# Designing a minibinder for a Tolumonas auensis protein

The target is the DNA polymerase beta domain protein region from Tolumonas auensis.

Target sequence: MKTDEKYGLPIQVVEQLKHIFRSEPRISKVILFGSRAKGNYRNGSDIDLCIEANALTLFDLLKLSDVIEELYLPWKVDLVLMHTIDNPELLKHIQRVGLEFFSSVDEIDETL

Its site centres on a helix carrying the hydrophobic Leu58, Phe59, Leu61 and Leu62, followed by the polar Ser65 and Asp66. Ala55, Thr57, Leu79, His83, Thr84 and Asp86 complete the surface.

The starting minibinder has 79 residues: MLSAEEKLKEAMELAEEFAKKHPDNPNYKKNVETIYDLIQTYDSPEEAVKELYKILKRLKKYADKEFKEFIDKLLEILQ

In silico complex, binder last:
Amino acid sequence: MKTDEKYGLPIQVVEQLKHIFRSEPRISKVILFGSRAKGNYRNGSDIDLCIEANALTLFDLLKLSDVIEELYLPWKVDLVLMHTIDNPELLKHIQRVGLEFFSSVDEIDETL
Amino acid sequence: MLSAEEKLKEAMELAEEFAKKHPDNPNYKKNVETIYDLIQTYDSPEEAVKELYKILKRLKKYADKEFKEFIDKLLEILQ
């Protein structure tokens, strides 16, 4: 039974990932892309996440990846930094199908 | 073969050359500066070579094509 799912993932998994991103204040936004964003995923599909964080280095991304691996999720979580993308087809894909997975502003930008 | 100290010297020279080749890329500059800073944190050149090698291998996964090529050159020096 698949109650409380988002992007084909248990909501608990989505919230665990959001909690990690919330703890890194240099992350402004995380965008889901790939099959889970397009809606043609399979149960074992990767979780493809693009990190908007101009102040993060590759070393910082490595640390973030290590933290996510400690969740021991059954899916591969693939991270990419937005500002390091040099593949124009990937950029177009993210722009067209990307779904906002996390935003530092949304936790504040509720109705005033 | 090169000593650990000579390996680090060559690696730092390559990193400086890479940063000079890309003056308009602040992300490359930040990552190169982190390499310099990281080398300074180890107690010995031998430890620095060993640990930097491990870290660079893991970084390749996240780097764009040109930075990956730079990392590959560093790995050749450090092994």

From binder helices 2 and 3, Thr34, Ile35, Ile55 and Leu59 gather around target Phe59, while binder Arg58 and Tyr62 reach target Asp66 and Ser65. All structures and binding changes here are computed, and none is confirmed by measurement. Each round alters the running best, initially this starting design.

## Round 1

Would ordering L59R with D64E give you a better binder? No, a far worse one is predicted. Binder Leu59 rests against target Leu58, Phe59 and Leu62, while Asp64, in a binder loop, only grazes target Thr84 and Asp86. The variant cannot be placed reliably. Burying a charged arginine among hydrophobic side chains is a plausible cause, though the replacements are not tested separately. Neither is kept.

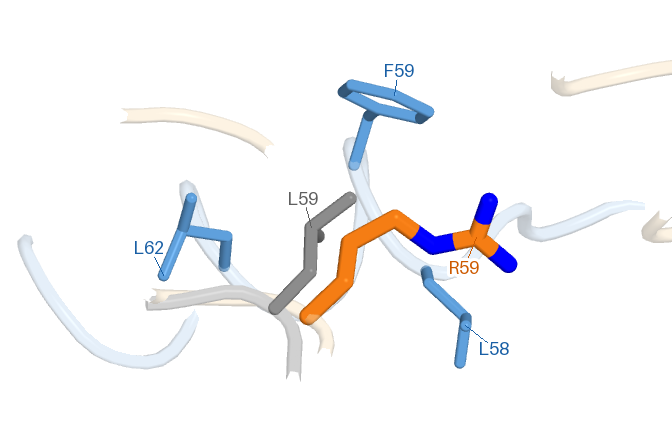
L59R, with the variant laid onto the earlier pose, shows the old side chain in gray, the new in orange, and target Leu58, Phe59 and Leu62 in blue. These views use one predicted model apiece and draw its polar contacts as dashes; the description keeps to bonds found in a majority of the models.

## Round 2

Is the D64T variant predicted to be the better binder? No, it is predicted to be worse. Threonine settles against target Thr84, which aspartate only brushes, but binder Asn31 loses both its packing and its hydrogen bond with target Leu58. That distant loss may outweigh the local gain, and Asp64 stays in the binder.

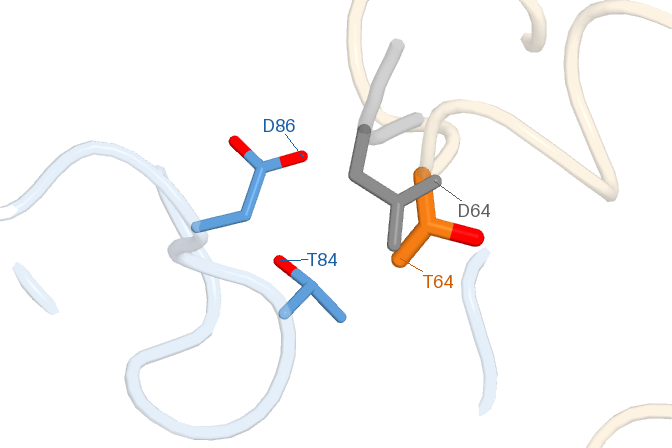
D64T is shown beside target Thr84 and Asp86.

## Round 3

Does L38A compromise binding? Yes, predicted binding suffers. Leu38, on binder helix 2, lies at the fringe of target Phe59, and the alanine is actually modelled in fuller contact with that ring. The contacts therefore do not explain the decline. The running best keeps its leucine.

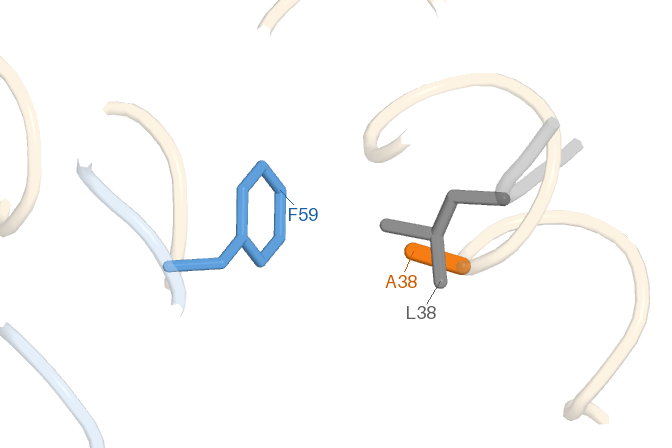
L38A is shown beside target Phe59.

## Round 4

Would the design bind better or worse after R58M and Y62S? Far worse, the prediction says. On binder helix 3, Met58 touches target Leu61 and Leu62 but cannot make arginine's salt bridge to target Asp66. Binder Ser62 gives up tyrosine's packing on those leucines and its hydrogen bond to target Ser65.

The binder adopts another pose, with its serine against target Val80 and Ile85 and bonded backbone to backbone with Asp86 and Asn87. These new contacts apparently do not compensate, and the pair is dropped.

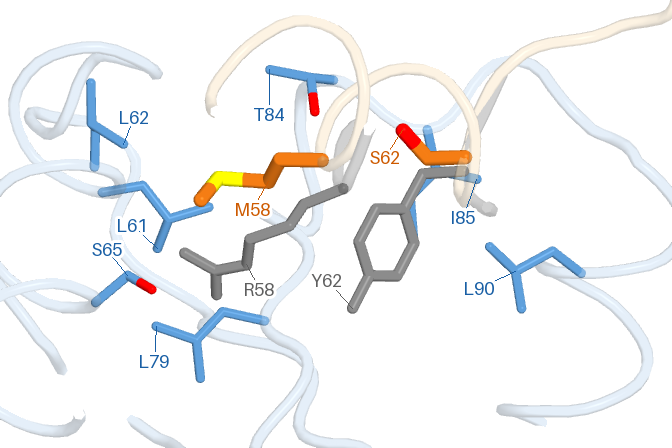
Y62S and R58M, with the old binder laid onto the new pose, appear with target Leu61, Leu62, Ser65, Thr84 and Ile85.

## Round 5

Could N31Y with R58V give the binder a tighter hold? No, a far looser hold is expected. In the running best, binder Asn31 hydrogen-bonds to the backbone of target Leu58, and binder Arg58 pairs with target Asp66. The variant has no dependable pose. Tyrosine may be too bulky and valine cannot form a salt bridge, so either could be responsible. Both are discarded.

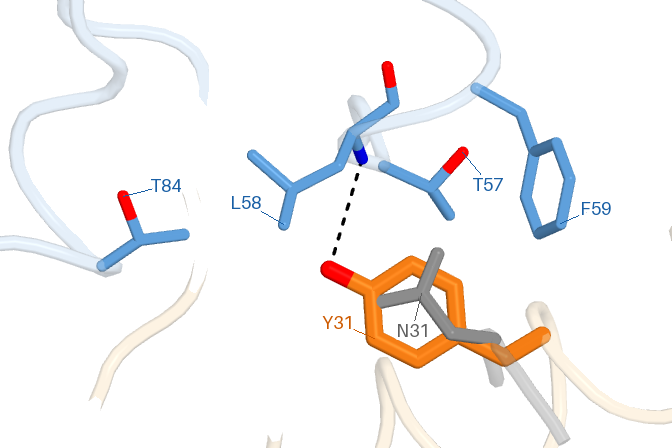
N31Y is shown with target Thr57, Leu58, Phe59 and Thr84.

## Round 6

Would ordering D64H get you a better binder than the running best? No, the computed result is worse. Histidine, like aspartate, hardly reaches target Thr84 and Asp86. Elsewhere, binder Asn27 gains contact with target Thr57 and a hydrogen bond to the backbone of target Asn54, while binder Lys30 approaches the similarly charged target Arg26.

As with D64T, binder Asn31 lets go of target Leu58, suggesting that this loop influences how helix 2 sits. The aspartate stays.

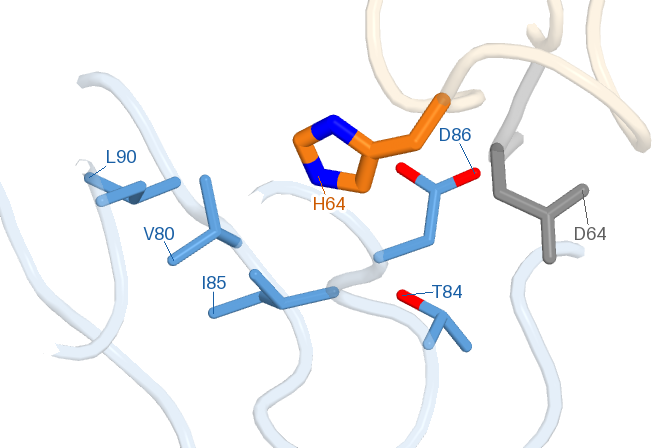
D64H is shown with target Val80, Thr84, Ile85, Asp86 and Leu90.

## Round 7

Is the variant with L59M and Y62V predicted to be the better binder? No, it is predicted to be far worse. Binder Met59 touches target Leu58 but loses Phe59 and Leu62. The pose changes, and binder residue 62 leaves target Leu61, Leu62 and Ser65 for Val80, Thr84 and Ile85, with backbone hydrogen bonds to Asp86 and Asn87.

The resemblance to round 4 suggests that a ring at binder position 62 helps set the pose, although both rounds include a second replacement. Nothing is carried forward.

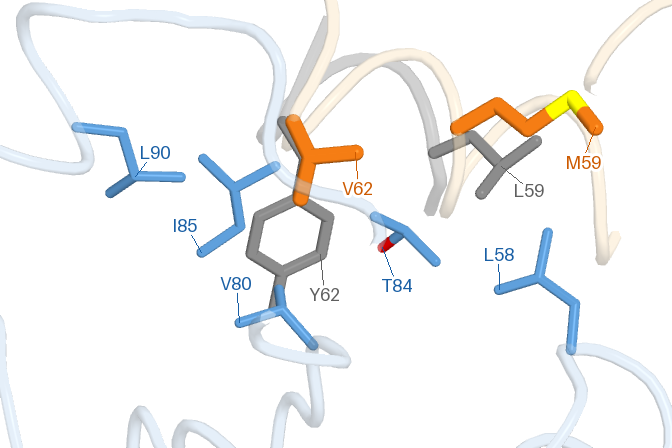
Y62V and L59M, with the old binder laid onto the new pose, appear with target Leu58, Val80, Thr84 and Ile85.

## Round 8

Do I55A and R58K compromise binding? Yes, severely, according to the prediction. Binder Lys58 preserves arginine's contact with target Leu62 and its salt bridge to target Asp66. Binder Ala55, however, loses isoleucine's packing on target Phe59 and only skims Leu62. That missing hydrophobic contact is the likelier cause, though the lysine cannot be cleared. The pair is rejected.

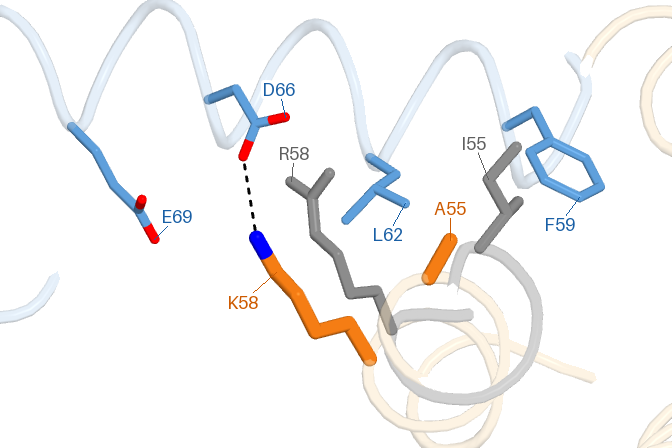
R58K and I55A are shown with target Phe59, Leu62, Asp66 and Glu69.

## Round 9

Would binding be better or worse after T34L and K65D? Much worse, as modelled. Binder Thr34 sits against target Phe59, and the backbone of binder Lys65, on helix 4, hydrogen-bonds to target Asp86. No trustworthy pose emerges for the variant. Leucine might crowd the target's ring, or the new aspartate might repel target Asp86. The running best stands.

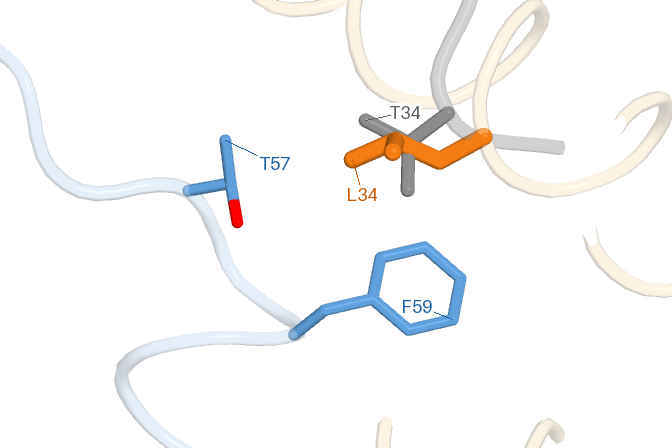
T34L is shown beside target Thr57 and Phe59.

## Round 10

Could L59A tighten the binder's hold? Yes, a tighter hold is predicted. Binder Leu59 spans target Leu58, Phe59 and Leu62, whereas alanine touches only Phe59. Nearby binder Leu56 now reaches that ring too. A smaller side chain may let helix 3 settle more comfortably around it, which would fit the poor showing of the variants with long arginine or methionine here. This becomes the running best.

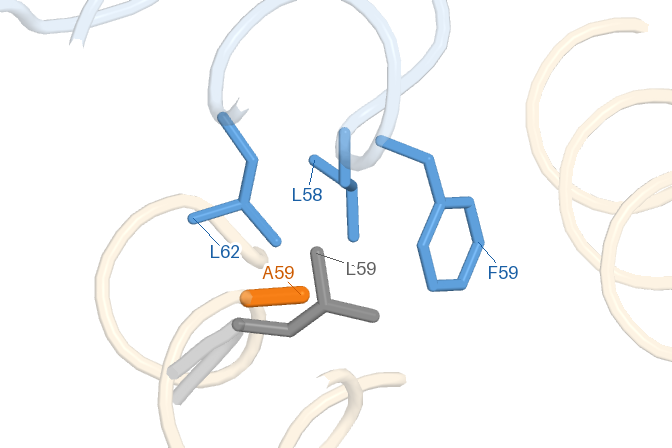
L59A is shown with target Leu58, Phe59 and Leu62.

## Round 11

Would ordering L38G with K65Y give you a better binder? No, expect a worse one. Binder Leu38 now leans on target Phe59, and glycine makes no lasting target contact. Binder Tyr65 retains the hydrogen bond to target Asp86, which comes from the binder's backbone. Lost packing or glycine's tendency to loosen helices could explain the result, though tyrosine may contribute. Neither is adopted.

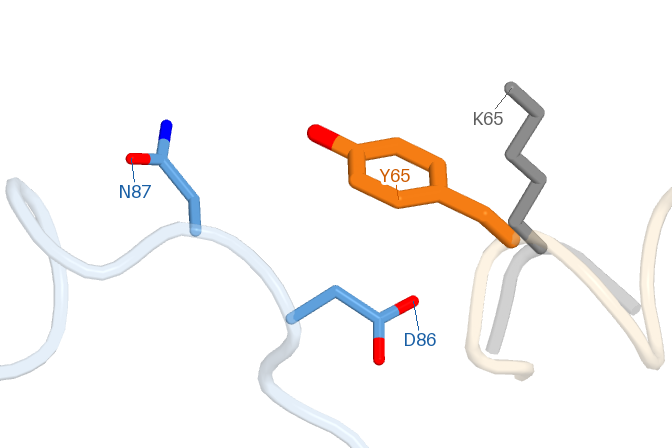
K65Y is shown beside target Asp86 and Asn87.

## Round 12

Is the variant with N31D and T34A predicted to be the better binder? Yes, it is predicted to be better. Binder Asp31 loses asparagine's contact with target Phe59 but keeps those with Thr57 and Leu58, including the hydrogen bond to the Leu58 backbone. Binder Ala34 meets target Phe59, as threonine does.

A carboxylate may accept that hydrogen bond more strongly, and alanine suits a helix better than threonine, but their shares cannot be separated. Both join L59A in the running best.

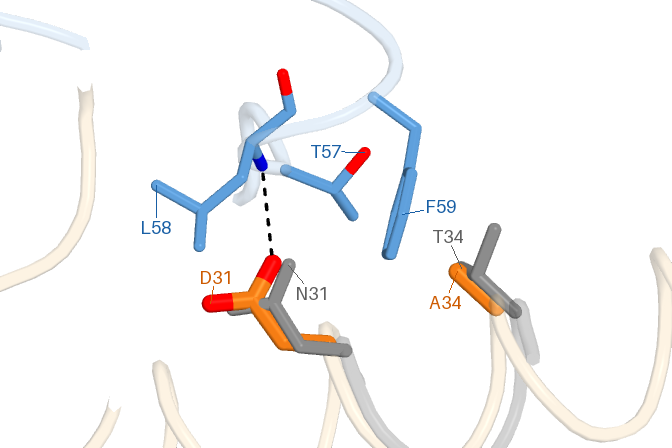
N31D and T34A are shown with target Thr57, Leu58 and Phe59.

## Round 13

Do K30V and Y62F compromise binding? They don't; they are predicted to strengthen it. On binder helix 2, Val30 nestles against target Ala55 and Thr57, which lysine scarcely reaches. Binder Phe62 keeps a ring on target Leu61 and Leu62, while losing tyrosine's hydrogen bond to target Ser65 and a backbone bond to target Thr84.

The ring thus seems to matter more than its hydroxyl, although either replacement could supply the gain. Both enter the running best.

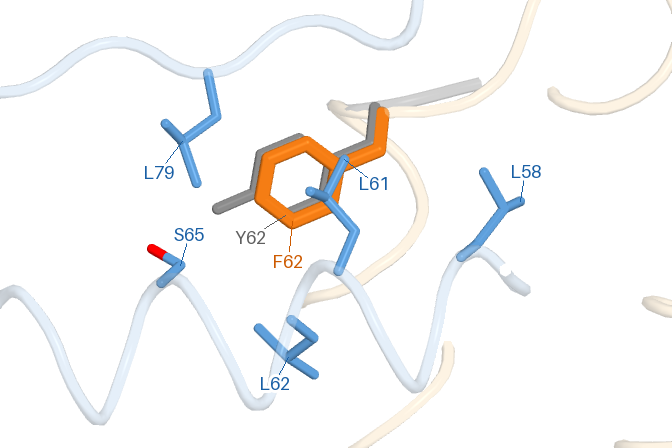
Y62F is shown with target Leu58, Leu61, Leu62, Ser65 and Leu79.

## Round 14

Would the design bind better or worse after D31N and I35M? Worse, by prediction. Binder Asn31 makes the same contacts as aspartate with target Thr57 and Leu58, and binder Met35 still touches target Phe59. Yet binder Val30 loses target Thr57, and binder Ala59 loses target Phe59. The longer methionine may disturb the fit, or the missing charge may matter. The running best is unchanged.

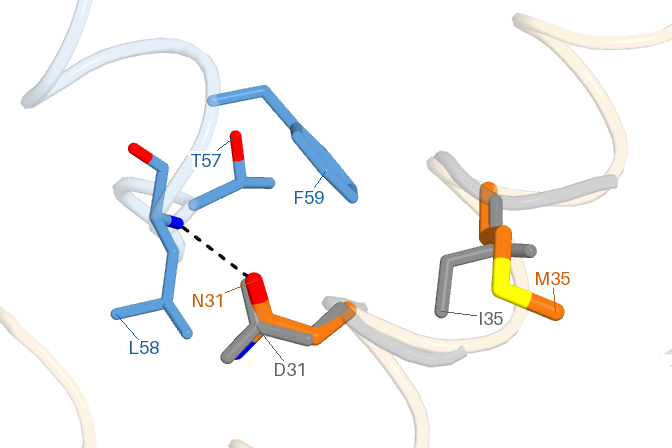
D31N and I35M are shown with target Thr57, Leu58 and Phe59.

## Round 15

Could N27D with A59L give a tighter hold on the target? No, the computed hold is far looser. Binder Asp27 stays against target His83. The restored binder Leu59 again spans target Leu58, Phe59 and Leu62, and binder Phe62 gains a backbone hydrogen bond to target Thr84, but binder Leu56 comes off target Phe59.

This mirrors round 10 and points to crowding by leucine, though the new charge may add to the damage. Both replacements are dropped.

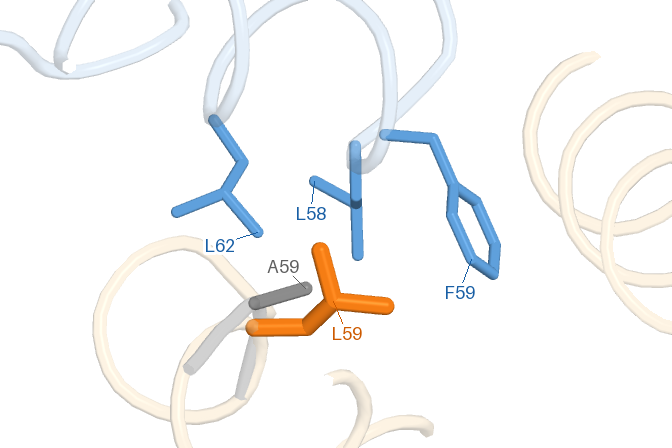
A59L is shown with target Leu58, Phe59 and Leu62.

## Round 16

Would ordering I71L give you a better binder than you have now? No, an equivalent one is predicted. On binder helix 4, isoleucine and leucine alike only graze target Leu58, so this conservative replacement probably changes little at the interface. The running best keeps Ile71.

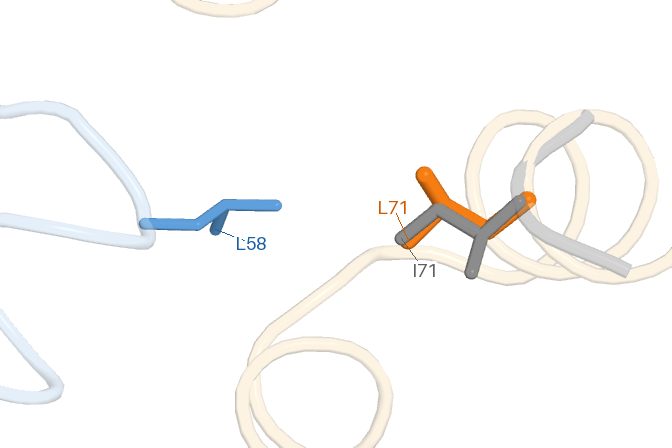
I71L is shown beside target Leu58.

## The overall best and what the target wants

The overall best, from round 13, carries K30V, N31D, T34A, L59A and Y62F. It is predicted to bind far better than the starting design, with a confidently modelled interface.

Final sequence: MLSAEEKLKEAMELAEEFAKKHPDNPNYKVDVEAIYDLIQTYDSPEEAVKELYKILKRAKKFADKEFKEFIDKLLEILQ

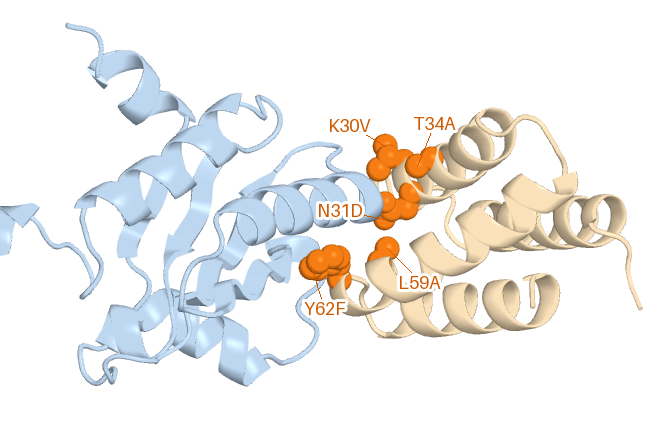
The whole final complex shows the target in pale blue and the binder in pale orange, with side chains that differ from the start as orange spheres.

The predictions favor a hydrophobic cradle around target Phe59, with substantial side chains at binder Ile35, Leu38, Ile55 and Leu56 and small ones at Ala34 and Ala59. Of the retained replacements, only L59A is tested alone.

Around that cradle, they favor a compact hydrophobic residue at binder position 30 against target Ala55 and Thr57, and a small hydrogen-bond acceptor at binder position 31 for the backbone of target Leu58. They also favor an aromatic ring at binder position 62 over target Leu61 and Leu62. Binder Arg58, paired with target Asp66, appears worth keeping, as do binder Asp64 and the backbone bond from binder Lys65 to target Asp86.

They argue against bulk or charge at binder position 59, trimming its position 38 and altering its loop at 64. Paired replacements also warn against shrinking binder Ile55 or removing the ring at its position 62.